# Editing a nanobody against a helix-turn-helix protein

The surface this nanobody covers, on a helix-turn-helix domain protein from Chrysiogenaceae, is made of helices and their adjoining loops. It mixes exposed hydrophobic side chains with a neighbouring arginine and aspartate.

Target: MSSKKSPIHPLYQYRVFRDLTQEHIAKSIGVSRAHISGIERGTHVPSKKLAQAIEQATIGVVKAEDILLFHDHYSEENSKPK

Starting nanobody: QVQLVESGGGLVQAGGSLRLSCAASGLTSSSYVLGWFRQAPGKEREFVAAINKRGRTLYADSVKGRFTISRDNSKNTQYLQMNSLKPEDTAVYYCAASRISPNSPRLNDDYWGQGTQVTVSS

All structures and outcomes here are computed, not measured. Numbering runs sequentially along each chain, with no antibody scheme. Each variant is built on and compared with the template, the best design so far.

## L58H + N108Y

In the binder, L58 of CDR2 rests on target F17, and N108 of CDR3 grazes target Y14 and R18. Should these edits be made, predicted recognition deteriorates sharply. No reliable pose emerges, so contacts cannot show which edit is responsible.

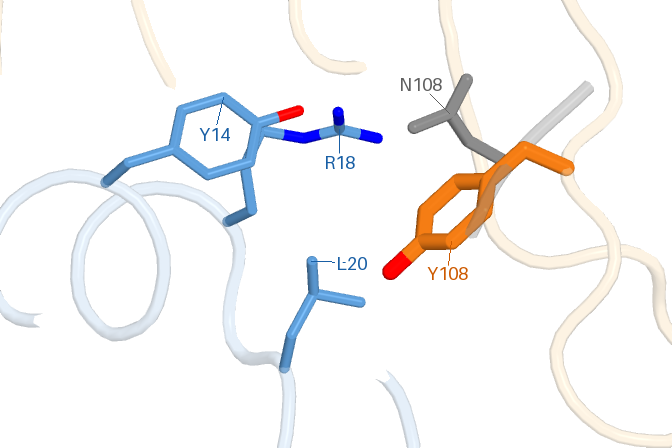
N108Y overlaid on the template's pose near Y14, R18 and L20, with the old side chain gray, the new one orange and target residues blue. These views use one predicted model apiece and draw its polar contacts as dashes; some don't hold up in repeat predictions, and the text doesn't count them.

## P105T + N108F

Binder P105 brushes target K27 and S28, while N108 skims target Y14 and R18. With both edits, the binder is predicted to bind about equally well. F108 lies against that same pair, T105 has no steady partner, and binder L107 loses target I25. Gains and losses may cancel, but an aromatic ring seems tolerable at 108.

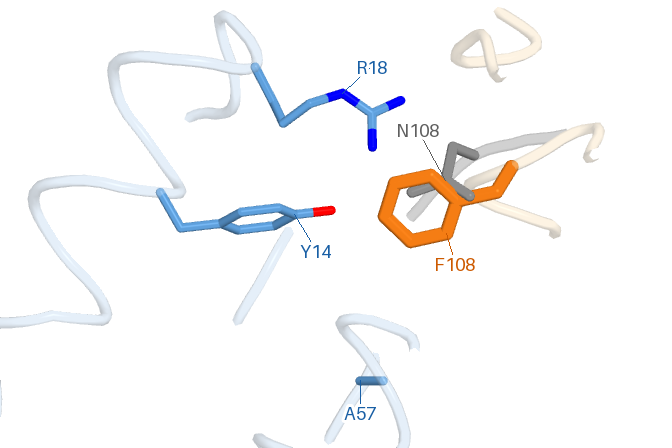
N108F beside target Y14, R18 and A57.

## L58S + I100Y

Binder L58 and I100 cover target F17 and L20, respectively. This variant's modelled grip loosens greatly. It finds no dependable pose, perhaps because serine is too small and polar to cover F17, though the bulky tyrosine could also interfere.

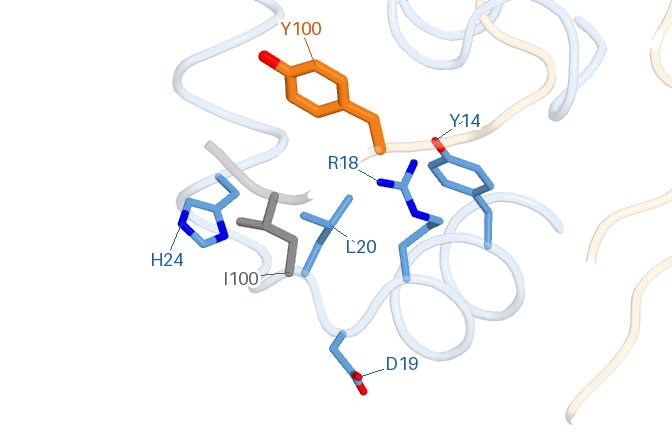
I100Y overlaid on the template's pose near target R18, L20 and H24.

## L58Y + D110S

Binder L58 sits against target F17, and D110 just reaches target I59. This variant is one to drop, with far worse predicted binding. The pose is again uncertain, and the repeated loss of L58 is the common thread.

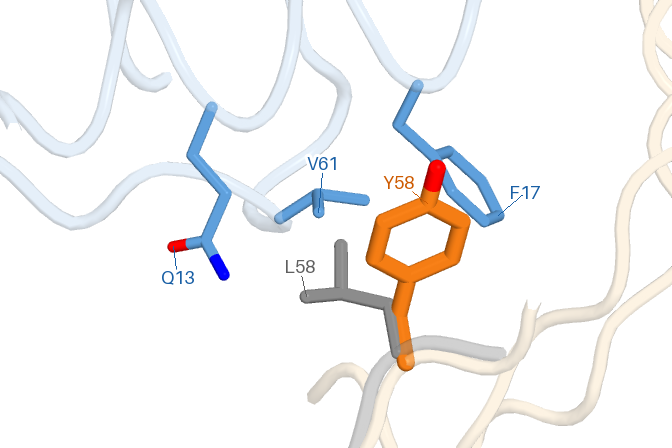
L58Y overlaid on the template's pose near target Q13, F17 and V61.

## R99Y + N108Q

Binder R99 grazes target R18, and N108 lightly touches target Y14 and R18. The predicted effect is stronger binding, and this variant becomes the template.

Q108 hydrogen-bonds to both Y14 and R18, while Y99 stays marginal. Binder S98 adds a backbone hydrogen bond to R18, I100 also meets R18, and L58 reaches target Q13. Glutamine's extra carbon plausibly brings its amide within reach, although neither edit is tested alone.

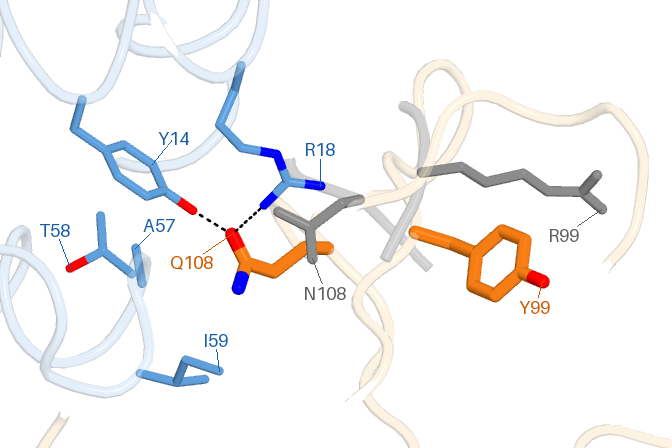
N108Q and R99Y with target Y14, R18 and A57.

## R54Y + L58E

Binder R54 forms a salt bridge with target D19, and L58 lies against target Q13 and F17. Relative to the template, these edits make the predicted interaction far weaker. No trustworthy pose remains. Removing a charge pair and putting an acid beside an aromatic ring could both hurt.

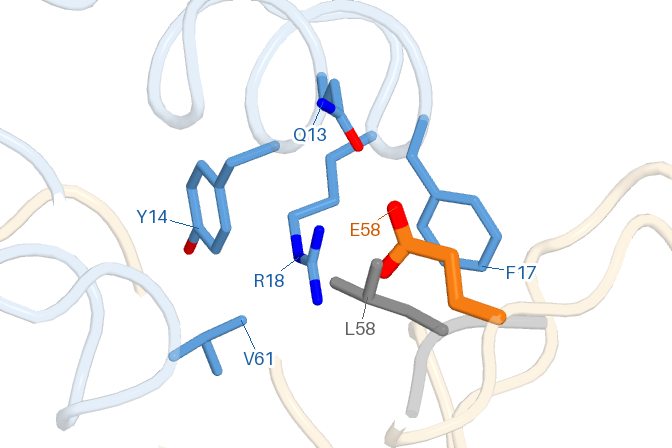
L58E near target Q13, F17 and V61.

## K53W + Q108N

Binder K53 has no steady contact in this template, whereas Q108 hydrogen-bonds to target Y14 and R18. Should both change, predicted recognition deteriorates. W53 leans on target D19. N108 bonds to R18 and the backbone of target A57 but misses Y14, and binder S98 loses its backbone bond to R18. The shorter amide may span this site less well.

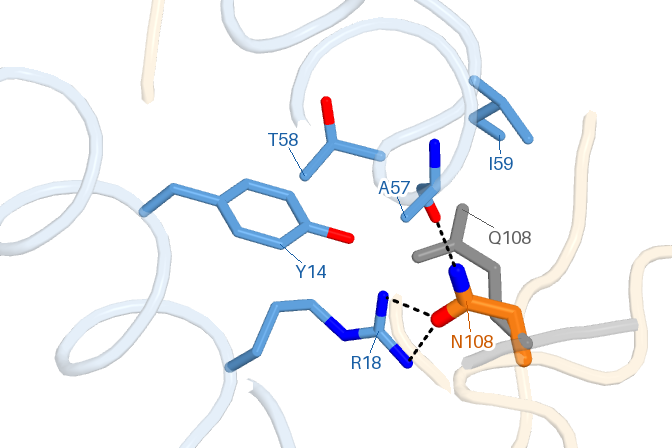
Q108N among target Y14, R18 and A57.

## A50V + L58P

Binder A50 and L58 both touch target F17, with L58 also meeting target Q13. If these edits are made, the binder is expected to bind far worse. The model cannot place it with confidence. Valine may crowd F17, and proline may distort the binder's strand.

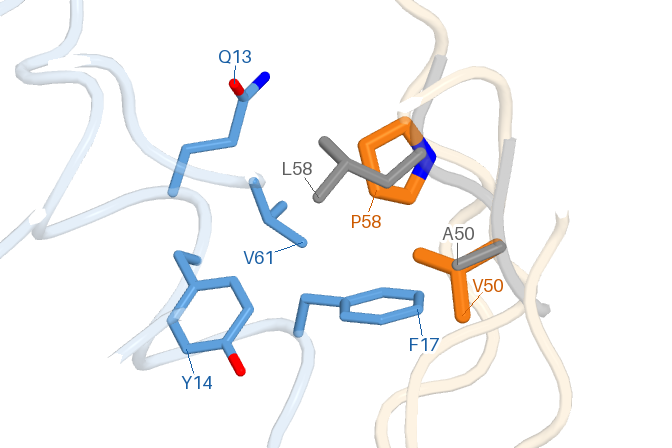
L58P and A50V overlaid on the template's pose around target F17.

## R54K + S98T

Binder R54 pairs with target D19, and S98 hydrogen-bonds to target R18. The variant's predicted grip loosens. K54 only brushes D19, T98 only brushes R18 and target I59, and binder W112 leaves I59. Lysine keeps the charge but lacks arginine's forked tip, which may matter for holding a carboxylate.

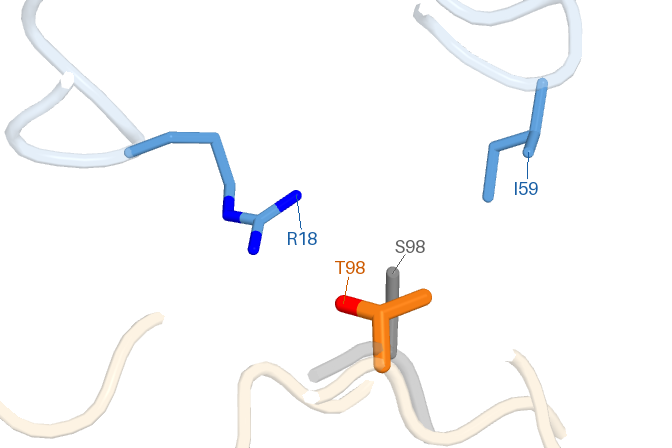
S98T near target R18 and I59.

## S101V + L107F

Binder S101 skims target H24, while L107 nestles among target L20, I25, S28, A57 and T58. This one is dropped, as modelled binding is far worse. F107 keeps just a glancing contact with S28, V101 has no steady partner, and binder W112 loses target I59. The rigid ring probably cannot fit the hollow that leucine fills.

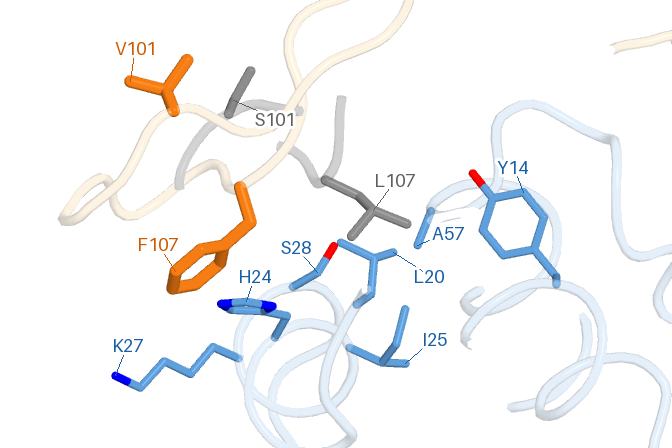
L107F and S101V near target L20, H24, I25, S28 and A57.

## V33W + L58Y

Binder V33, in CDR1, touches target F17 and R18, and L58 touches target Q13 and F17. The expected effect is much weaker binding. There is no credible pose to inspect, but two large rings may overcrowd F17.

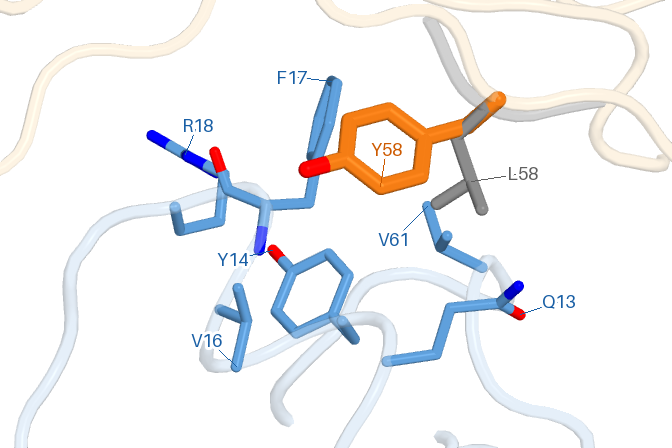
L58Y overlaid on the template's pose near target Q13, F17 and R18.

## S98D + P102S

Binder S98 hydrogen-bonds to target R18, and P102 grazes target H24. Compared with the template, the predicted interaction is weaker.

D98 forms a salt bridge with R18 and S102 has no steady contact. The pose shifts: binder N103 and P105 gain target H24 and S28, but I100 leaves target L20 and Q108 loses its hydrogen bonds. The new charge pair apparently cannot offset the rearrangement, which either edit might cause.

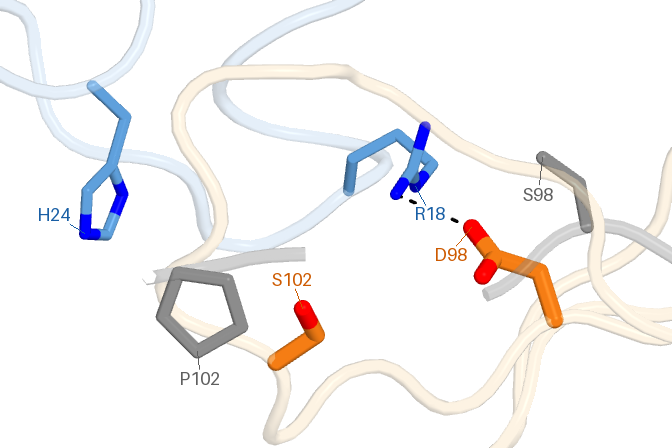
S98D and P102S with target R18 and H24.

## S98L + Q108D

Binder S98 and Q108 both hydrogen-bond to target R18, and Q108 also to target Y14. Should both be replaced, computed recognition deteriorates. L98 settles against target I59, and D108 finds no steady partner. Binder D110 and W112 lose I59, and L107 loses target A57. Giving up the polar network around R18 probably costs more than the new hydrophobic contact returns.

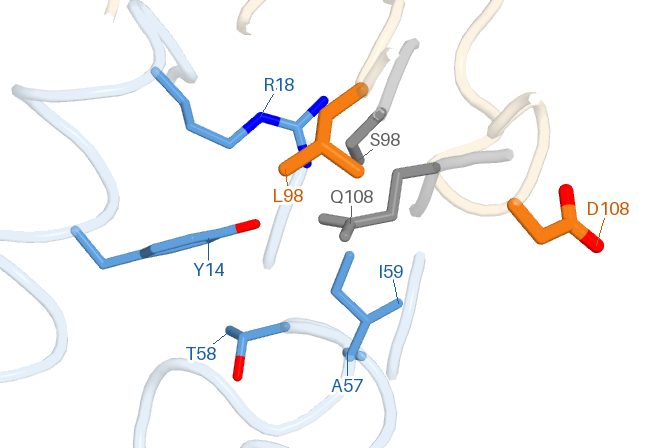
Q108D and S98L near target Y14, R18 and I59.

## V33D + S98T

Binder V33 lies against target F17 and R18, and S98 hydrogen-bonds to R18. With these edits, the binder is predicted to bind better, and both enter the template.

D33 makes a salt bridge with R18, and T98 rests against that arginine, although binder Q108 loses its bond to it. Since S98T also appears in a variant predicted to bind worse, the new charge pair is the likelier source of the gain, though the edits may cooperate.

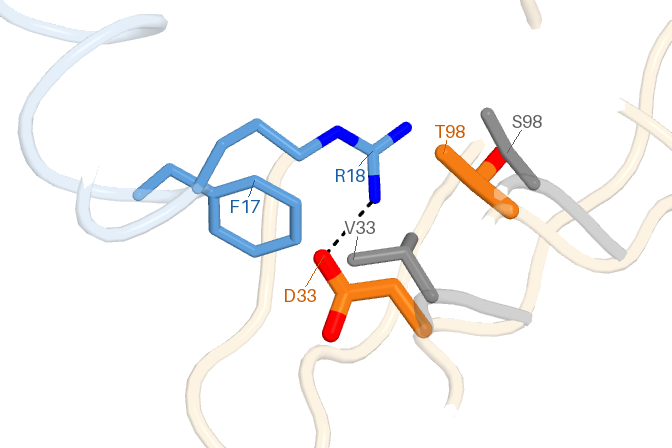
V33D and S98T beside target F17 and R18.

## D33V + Q108N

Binder D33 now pairs with target R18, and Q108 hydrogen-bonds to target Y14. The modelled grip of this variant loosens greatly. V33 returns to target F17 and R18 without a salt bridge, N108 trades Y14 for R18 and the backbone of target A57, and binder T98 loses R18. This supports both the acid and the longer amide without separating their effects.

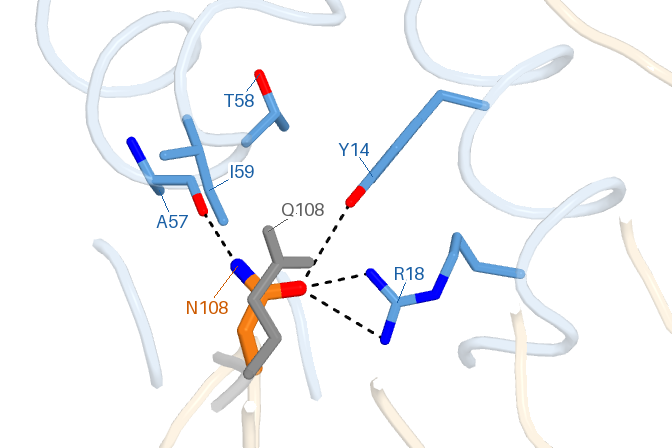
Q108N with target Y14, R18 and A57.

## R54H + Q108L

Binder R54 bridges to target D19, and Q108 bonds to target Y14. This variant is discarded, with much poorer predicted binding.

H54 merely grazes D19, L108 has no steady contact, and the pose moves. Binder K53 takes over the D19 salt bridge and other contacts form, but F37 loses target V61, I100 loses target R18 and L107 loses target S28. The original polar pairings may help hold the binder in register.

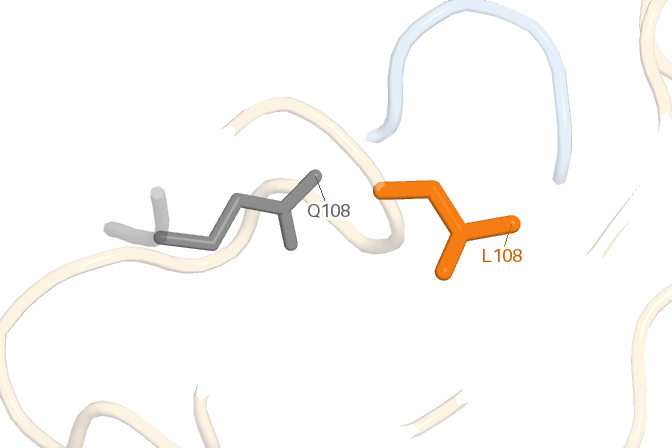
Q108L with the old binder overlaid on the new pose, and no target residue close enough to draw.

## Y99R + D110T

Binder Y99 has no steady contact in this template, and D110 lies against target I59. The predicted effect is stronger binding, making this the new template.

The restored R99 skims target R18, and T110 skims I59. Elsewhere, binder Q108 gains hydrogen bonds to R18 and the backbone of target A57, and L107 gains target H24, while I100 loses R18 and W112 loses I59. The edited residues' own contacts do not explain the gain; CDR3 may simply sit better.

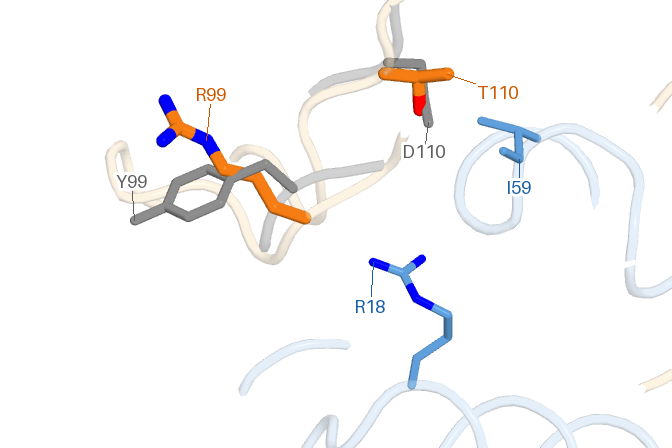
D110T and Y99R near target R18 and I59.

## R54P + L107I

Binder R54 pairs with target D19, and L107 contacts target L20, H24, I25, S28 and A57. Relative to the template, the computed interaction is weaker. P54 has no steady partner, I107 retains only L20 and S28, and binder Q108 loses its bond to target R18. Besides the missing salt bridge, isoleucine's branch near the backbone may suit the hollow poorly.

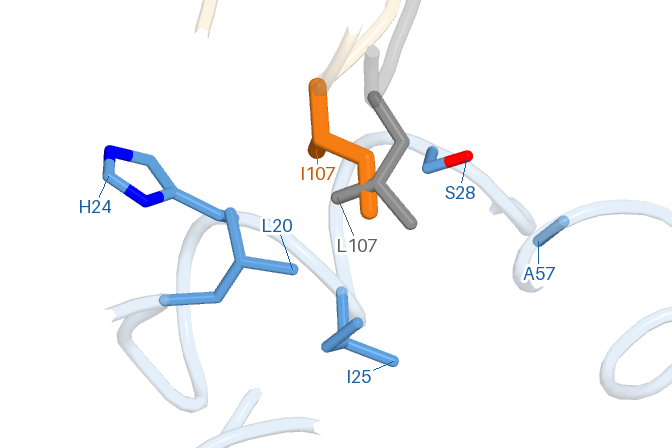
L107I among target L20, H24, I25, S28 and A57.

## What this target wants

The best design carries V33D + S98T + N108Q + D110T. It has a confidently modelled interface and is predicted to bind far better than the start.

Final nanobody: QVQLVESGGGLVQAGGSLRLSCAASGLTSSSYDLGWFRQAPGKEREFVAAINKRGRTLYADSVKGRFTISRDNSKNTQYLQMNSLKPEDTAVYYCAATRISPNSPRLQDTYWGQGTQVTVSS

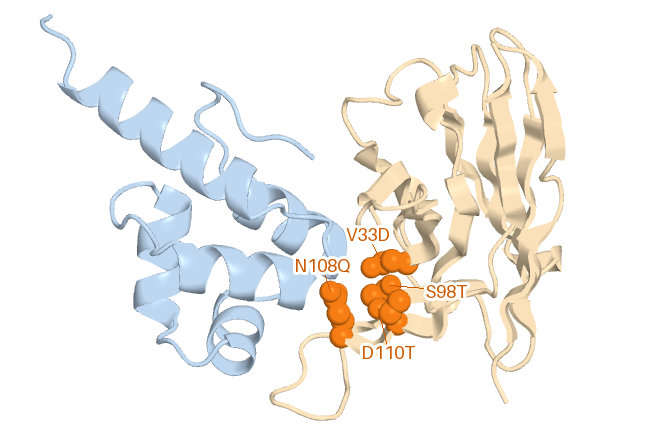
The final complex, with the target pale blue, the binder pale orange and side chains that differ from the start as orange spheres.

Because edits always come in pairs, the preferences at single positions are inferences. The predictions favor surrounding target R18 with an aspartate at binder position 33, threonine at 98 and glutamine at 108, which also reaches target Y14 and the A57 backbone. For target D19, they favor arginine at binder 54.

The hydrophobic contacts seem to depend on shape. The predictions favor keeping binder L58 on target F17, alongside A50 and N52, and binder L107 in the hollow lined by target L20, H24, I25, S28 and A57. Binder I100 helps cover L20, while framework F37 and F47 together cover target I59 and V61.

They argue against replacing binder L58, which accompanies a lost pose every time, and against reshaping L107, removing R54 or shortening Q108. Binder E44 remains close to the like-charged target E55, a possible repulsion that no variant tests.